# Fitting a minibinder to a CobQ/CobB/MinD/ParA domain

An exposed strand edge poses a double problem for a binder: its backbone needs precisely aligned hydrogen bonds, while the nonpolar side chains beside it need covering without burying nearby charges. The target here, a CobQ/CobB/MinD/ParA nucleotide binding domain-containing protein from Actinomycetota, offered such an edge flanked by helices. The 67-residue binder met it with two helices and two strands.

Target sequence: MTRGTTRHVDHLLLVAEPYFKSMETARRYHHLATDLGIPAVEVVGNKLRPGDEGIVEAFCEANGFTYAATIPHDDAFLEAERLGVAPIDHRPDAPGVGAIVELARRLVPGD

Starting binder: MDDLEALLRYAAEDDLAAGDFDVEDEDGRVFIAVPATRKDAGAFFATLRKAIRRRLEERRRRRRRRR

In silico complex, binder last:
């Protein structure tokens, strides 16, 4: 039976923050994903503040990883969490939300 | 061992919330996101999940209109 319920991952996003332990975890999982044969592995930099620009991207360059997106730190996420709603429903034009929407467009291209 | 199961098992052992985000598109492609931190990134994943699902719905609608 070659068509069982086996699922494979076609695209893995590793969501890293601009600090050492987060980036080391991302490196470990990137290597794991490579060993598993996952065909598309990309890193997203999350919660980046002014002054942190490029930290996660430089980490990716140093390791030969594909860097998919920068998601800025955005208070809209905390506000939405406090209200119990999704950030995109709360402040659809917040910079952090916009960055995630752009990422989604690249992950799911139009025809 | 299937890749999704292996990834989620490793993430669970590291106390990462990897199982909170997996999406399958209409072509059978599987997307997953793993937070590289034990701190909850729930707002990010909720936003990404909804953005991806909205994008997929829009693409499905266009594909139904194009025969």

All structures and changes in binding were computed from predicted interfaces, and none was measured. Each step made one or more substitutions in the best design so far.

## The flanking helices and central strand

Step 1 made p.Ala11Ile in the binder's first helix, where the alanine backbone hydrogen-bonded to target Tyr29. The computed guess was that this weakened binding. Isoleucine rested against Tyr29 but lost the bond, perhaps because its branched side chain needed more room.

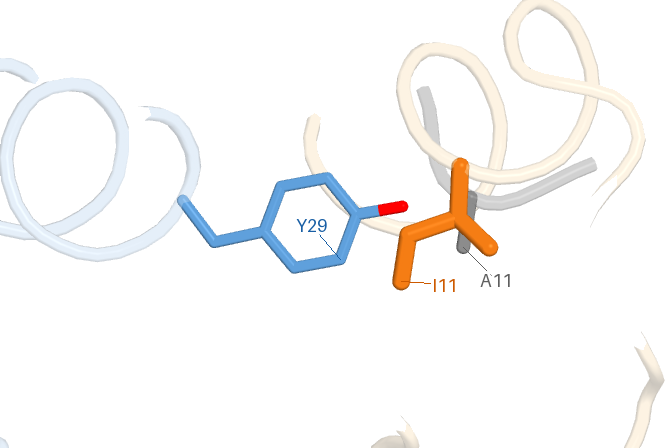
The p.Ala11Ile site beside target Tyr29, with the old side chain gray, the new one orange and target residues blue. Each close-up shows one of several predicted models, with close polar atoms joined by dashes; the text follows the consensus of the predictions, so the two can differ.

Step 2 combined p.Phe31Asn and p.Phe44Val. In the binder's second strand, Phe31 touched target His11 and Leu107; in its second helix, Phe44 reached target Val15, Val44, Asn46, Ile71 and Ile100. Under this pair, predicted affinity moved downward. Asparagine made backbone bonds to target Asp10 and His11, while valine kept only Ile71 and Ile100. Reduced packing or altered strand pairing could have been responsible.

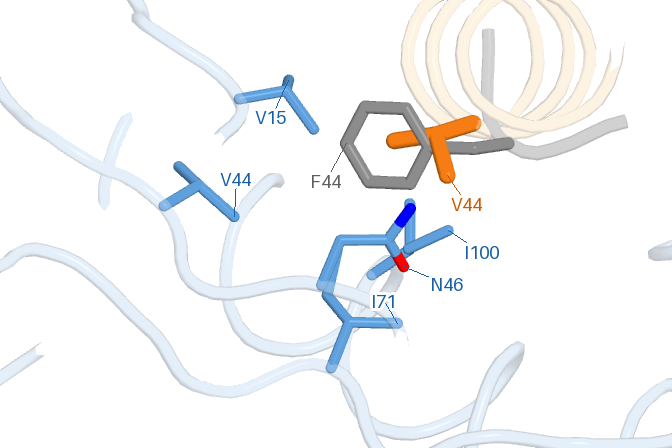
The p.Phe44Val site among target Val15, Val44, Asn46, Ile71 and Ile100.

Step 3 introduced p.Leu7Gly, p.Val30Glu and p.Thr47Leu. The leucine had touched target Leu12, the valine had met target Val9 and paired with Asp10 and His11, and the threonine had contacted target Val97 and Ile100. This variant was expected to bind far more weakly than the best design so far. It could not be placed reliably on the target, so no contacts could explain the drop.

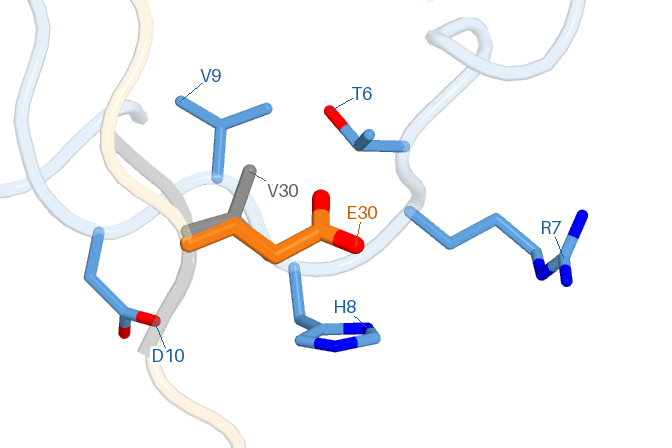
The p.Val30Glu site with target Thr6, Arg7, His8, Val9 and Asp10.

Step 4 made p.Leu48Gly, at a side chain lying against target Ile100 and Leu103. Once it was introduced, the design became a weaker binder in the model. Glycine only grazed Ile100, and probably both left a cavity and made the helix less stable.

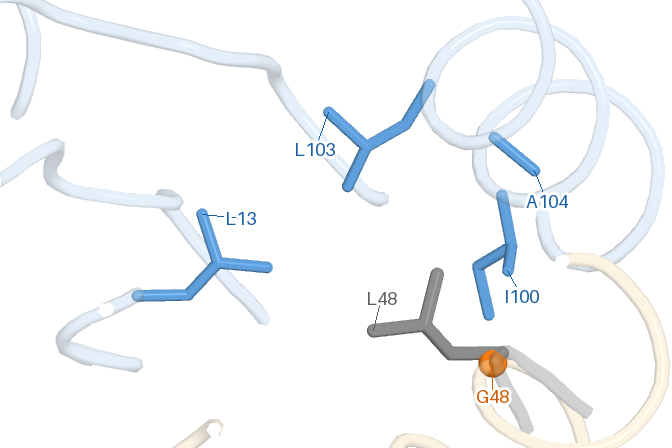
The p.Leu48Gly site with target Leu13, Ile100, Leu103 and Ala104.

Step 5 tried p.Phe44Leu in the pocket formed by target Val15, Val44, Asn46, Ile71 and Ile100. The modelled interface was plausibly as stable as before, and the substitution was not kept. Leucine reached all of these except Val44, suggesting that an aromatic ring was dispensable.

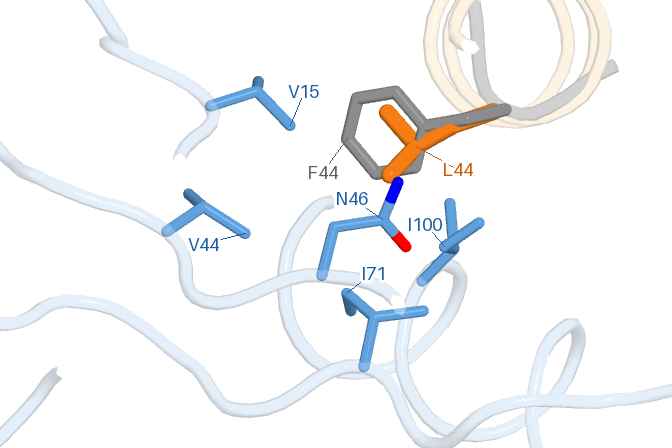
The p.Phe44Leu site among target Val15, Val44, Asn46, Ile71 and Ile100.

## Target Tyr29 and the target's tail

Step 6 made p.Leu16Phe in a binder loop, where leucine leaned on target Tyr29. The prediction was that this weakened binding. Phenylalanine met target Thr25 instead, and binder Asp14 lost its hydrogen bond to Tyr29, so the larger ring may have disturbed the fit around that tyrosine.

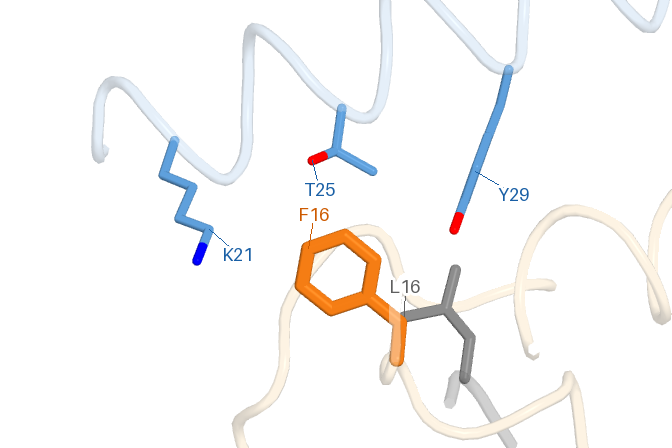
The p.Leu16Phe site with target Lys21, Thr25 and Tyr29.

Step 7 combined p.Tyr10Asn, p.Ala33Ser and p.Arg63Val. The tyrosine had covered target Tyr29 and Leu32, the alanine had brushed target Leu13 and Val15, and the arginine had formed a salt bridge with target Asp111. Under these substitutions, computed affinity fell. Asparagine held Tyr29 but not Leu32, and neither serine nor valine made a lasting contact. Lost packing and lost charge pairing may both have contributed.

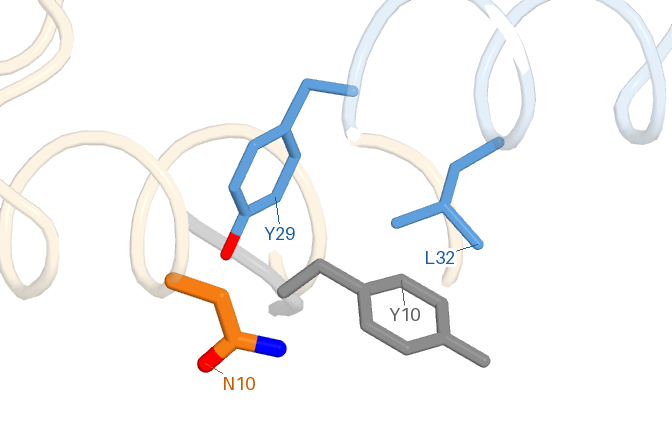
The p.Tyr10Asn site with target Tyr29 and Leu32.

Step 8 tested p.Leu56Phe, where leucine touched target Val108. The variant was predicted to show weaker binding than the best design so far. The ring still met Val108, but binder Phe45 left target Val15, and binder Arg59 lost its bond to the backbone of target Pro109. The extra bulk possibly nudged the helix.

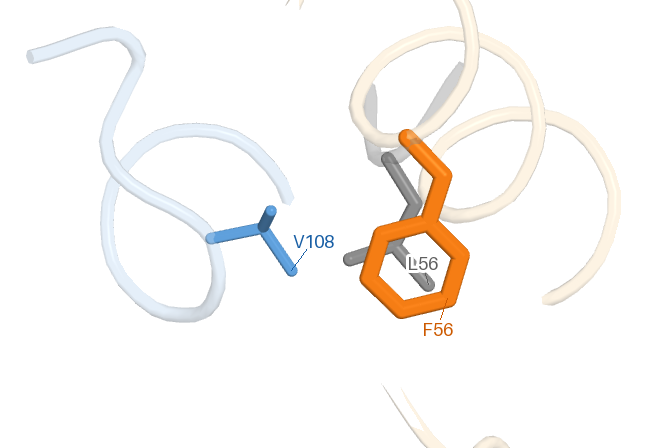
The p.Leu56Phe site beside target Val108.

Step 9 made p.Ala11Pro, at the alanine whose backbone bonded to target Tyr29. With proline introduced, the modelled binder became weaker. Proline found no steady partner, and binder Ala6 and Leu7 lost target Leu36 and Leu12, respectively. Lacking a backbone amide hydrogen, proline probably distorted the first helix.

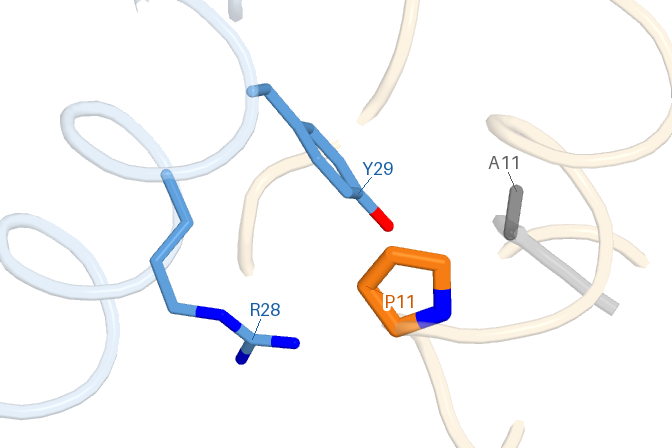
The p.Ala11Pro site near target Arg28 and Tyr29, with the old binder laid onto the new pose.

## The strand edge and the first helix

Step 10 brought together p.Ile32Tyr, p.Ala36Gln and p.Lys39Leu. The isoleucine had touched target Val9 and Leu12 and paired with His11 and Leu13. The alanine had bonded to target Val15 and Ser22 while touching Thr25 and Ala26, and the lysine had skimmed target Tyr19. The predicted interface was plausibly less stable afterwards. Tyrosine kept the old contacts and leucine reached target Leu78, but glutamine contacted only Val15 and Glu17. Losing the alanine's close fit was one possible cause.

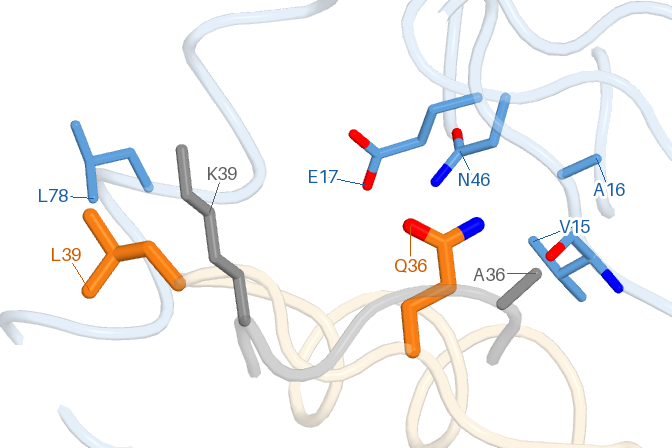
The p.Ala36Gln and p.Lys39Leu sites near target Val15, Glu17 and Leu78, with the old binder laid onto the new pose.

Step 11 combined p.Asp2Gly, p.Leu16Glu and p.Gly28Asn, at residues that touched target Thr6, Tyr29 and, faintly, Asp10, respectively. The model's guess was that the set weakened binding. The new glycine and glutamate had no stable contacts, and asparagine remained at the fringe of Asp10. Removing nonpolar cover from Tyr29 may have contributed.

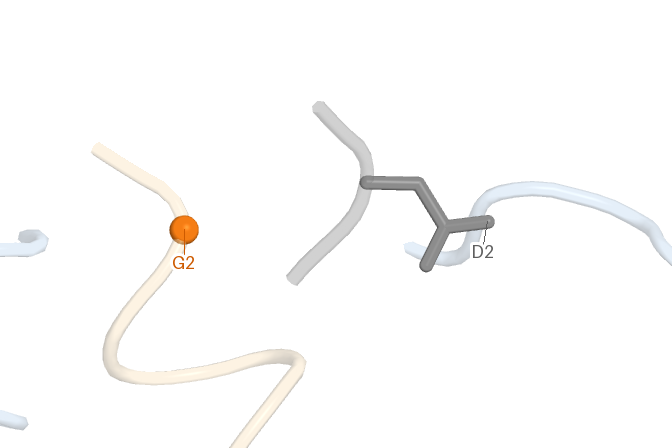
The p.Asp2Gly site, with the old binder laid onto the new pose and no target residue near enough to draw.

Step 12 paired p.Leu4Arg with p.Val23Ile. The leucine had lain against target Arg7 and Val9, while the valine had no regular target partner. Under this pair, predicted affinity moved upward, and both substitutions were carried forward. Arginine kept Val9 but sat near the like charge of Arg7, and isoleucine made no steady contact. The contacts did not explain the gain.

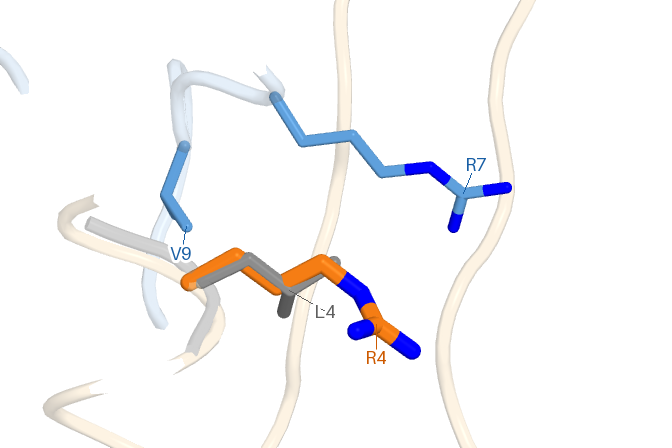
The p.Leu4Arg site with target Arg7 and Val9.

Step 13 introduced p.Ile32Val, p.Pro35Ile and p.Ile52Val. Binder Ile32 had touched target Val9 and Leu12 and paired with His11 and Leu13, the proline had grazed target Val15, and binder Ile52 had met target Ala104. The variant was expected to bind more strongly than the best design so far, and all three substitutions were kept.

Binder Val32 now touched target Leu13, and Val52 retained target Ala104. Binder Ile35 lay against target Leu14 and made the backbone bonds to Leu13 and Val15 originally held by binder Val34. The strand had apparently slid by one residue, perhaps because replacing proline supplied a hydrogen bond donor, although no substitution was tested alone.

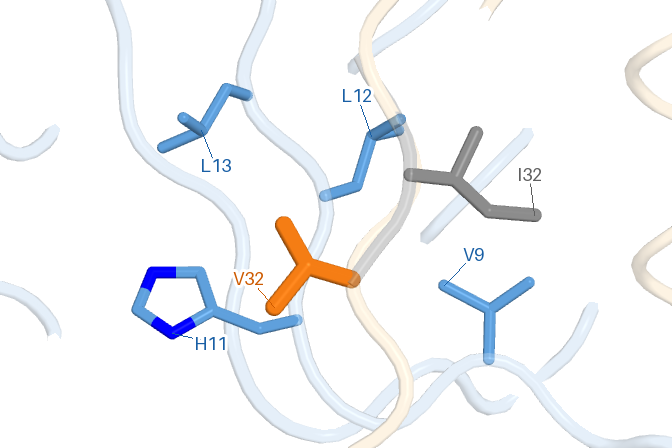
The p.Ile32Val site with target Val9, His11, Leu12 and Leu13.

Step 14 combined p.Asp14Pro and p.Ala46Ser. The aspartate had formed a salt bridge with target Arg28 and a hydrogen bond with Tyr29, while the alanine had just reached target Ala86. The computed interface was plausibly less stable. Proline lost both bonds, and serine only brushed target Ala86 and Pro87. Binder Glu13 picked up Arg28, but this presumably could not offset the lost contacts or strain in the helix.

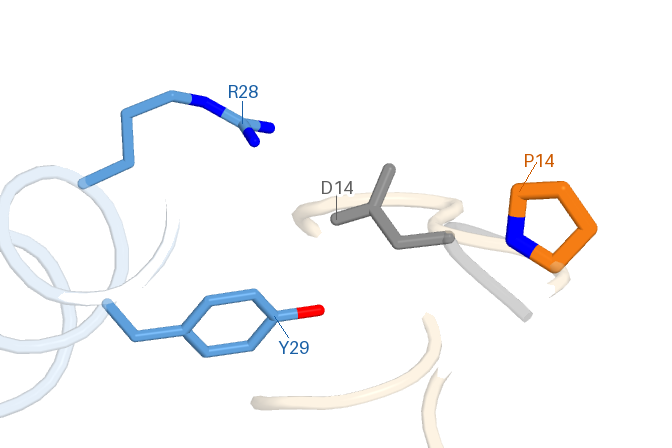
The p.Asp14Pro site with target Arg28 and Tyr29.

## From the strand through the loop to the second helix

Step 15 made p.Thr37Glu, at a loop residue hydrogen-bonded to target Glu17. Once it was introduced, the design became a tighter binder in the prediction, and the substitution was retained. Glutamate still touched Glu17 and now hydrogen-bonded to target Ser22. Its longer reach to that hydroxyl probably outweighed having two acidic residues close together.

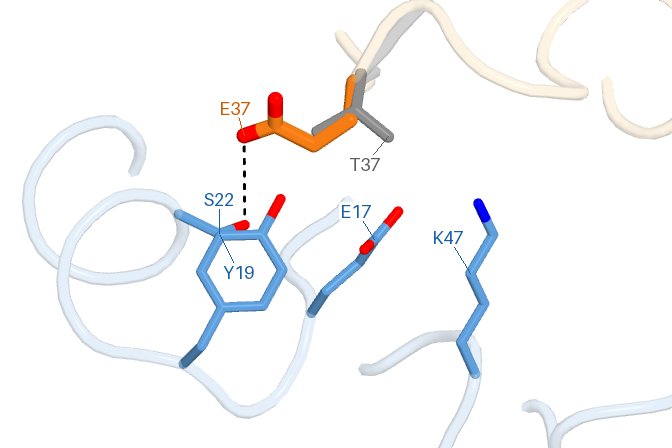
The p.Thr37Glu site with target Glu17, Tyr19, Ser22 and Lys47.

Step 16 tried p.Phe44Val alone, where the ring now touched target Val15, Asn46 and Ile100. The computed guess was that this left binding unchanged, and phenylalanine stayed. Valine made only glancing contact with target Asn46, Ile71 and Ile100, so filling this pocket seemed unnecessary here. That cast suspicion on p.Phe31Asn in step 2, although the binder had since changed.

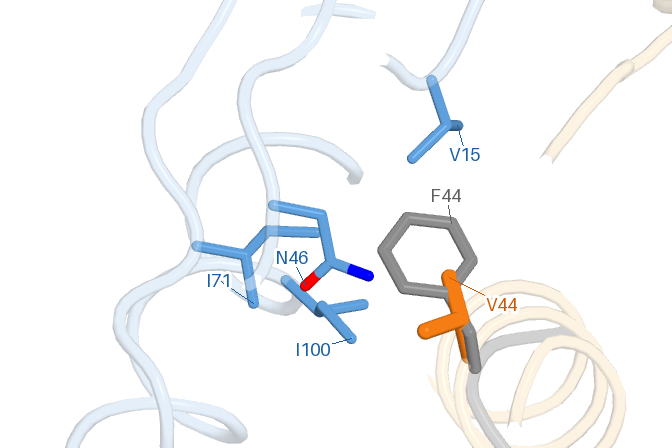
The p.Phe44Val site with target Val15, Asn46, Ile71 and Ile100.

Step 17 combined p.Asp3Pro, p.Val30Thr and p.Phe31Asn. The aspartate had touched target His8, Val9, Leu36 and Ile38 and bonded to the Val9 backbone. The valine had skimmed target Asp10 and His11, while the phenylalanine had paired with both and covered Arg7 and Val9. Under this set, modelled affinity moved downward. Proline kept only Ile38, threonine touched Asp10, and asparagine retained the pairing but lost Arg7. Losing the aspartate's contacts was a plausible cause, though not an isolated one.

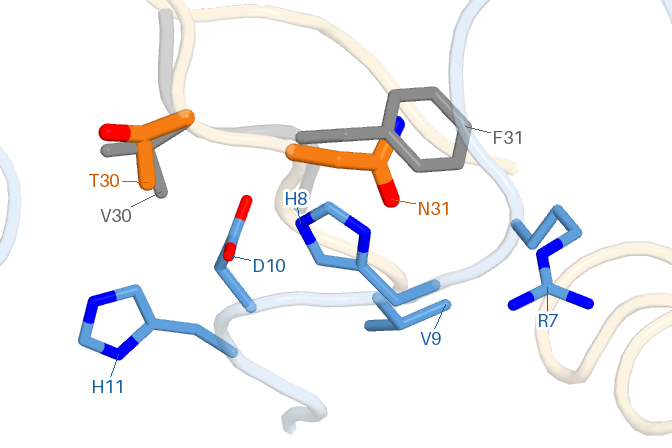
The p.Phe31Asn and p.Val30Thr sites with target Arg7, His8, Val9, Asp10 and His11.

Step 18 joined p.Phe31Asn with p.Ala36Ile and p.Ala43Glu. The phenylalanine had the contacts just described, binder Ala36 touched target Val15, and binder Ala43 touched target Phe77 and Pro87. The variant was predicted to bind on par with the best design so far and was not adopted. Most of those contacts survived, and the new glutamate approached target Glu81. A fresh salt bridge from binder Lys39 to target Glu17 may have offset that repulsion and the lost bond from binder Glu37 to target Ser22.

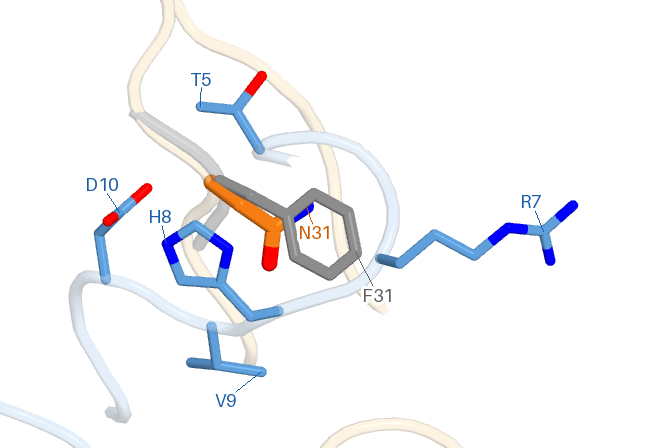
The p.Phe31Asn site with target Thr5, Arg7, His8, Val9 and Asp10.

Step 19 made p.Phe44Arg, replacing the ring beside target Val15, Asn46 and Ile100. With this substitution, the predicted binder became weaker. Arginine hydrogen-bonded to Asn46 and touched target Phe77 and Ile100, but binder Glu37 lost target Ser22. Since leucine and valine had been tolerated, the likely cost was placing a charge in a largely nonpolar pocket.

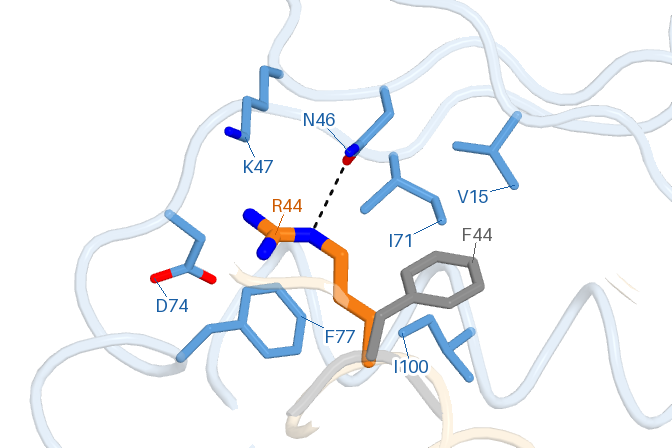
The p.Phe44Arg site with target Val15, Asn46, Lys47, Ile71, Asp74, Phe77 and Ile100.

## The whole interface

The overall best design came from step 15 and carried p.Leu4Arg, p.Val23Ile, p.Ile32Val, p.Pro35Ile, p.Thr37Glu and p.Ile52Val. It was predicted to bind far better than the start, with a confidently modelled interface.

Final binder: MDDREALLRYAAEDDLAAGDFDIEDEDGRVFVAVIAERKDAGAFFATLRKAVRRRLEERRRRRRRRR

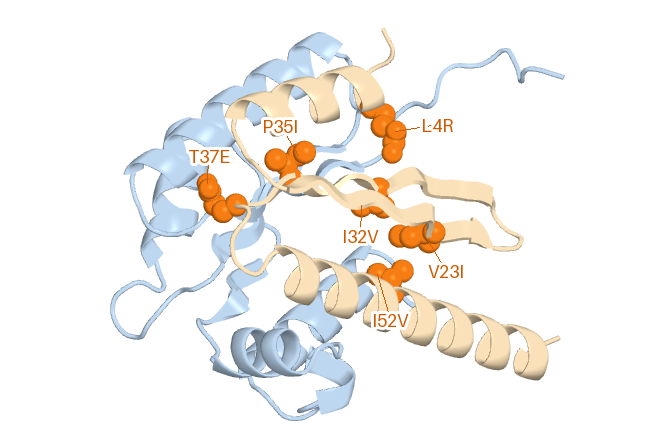
The final complex, with the target pale blue, the binder pale orange and side chains that differ from the start as orange spheres.

At the centre, the predictions favored a strand with binder positions 31, 33 and 35 pairing along the backbone of target Asp10, His11, Leu13 and Val15. The preferred design had isoleucine in place of proline at 35, followed by a glutamate at 37 that reached target Ser22.

On one flank, they favored keeping the binder's aromatic Tyr10, small Ala11, acidic Asp14 and aliphatic Leu16 around target Tyr29, with Asp14 also pairing with target Arg28. On the other, they favored leucine at binder position 48 against target Ile100 and Leu103, and at 56 against target Val108. Binder position 44 accepted nonpolar side chains of several sizes.

The predictions argued against proline in the first helix, glycine at binder position 48, arginine at 44, and added bulk at 11, 16 or 56.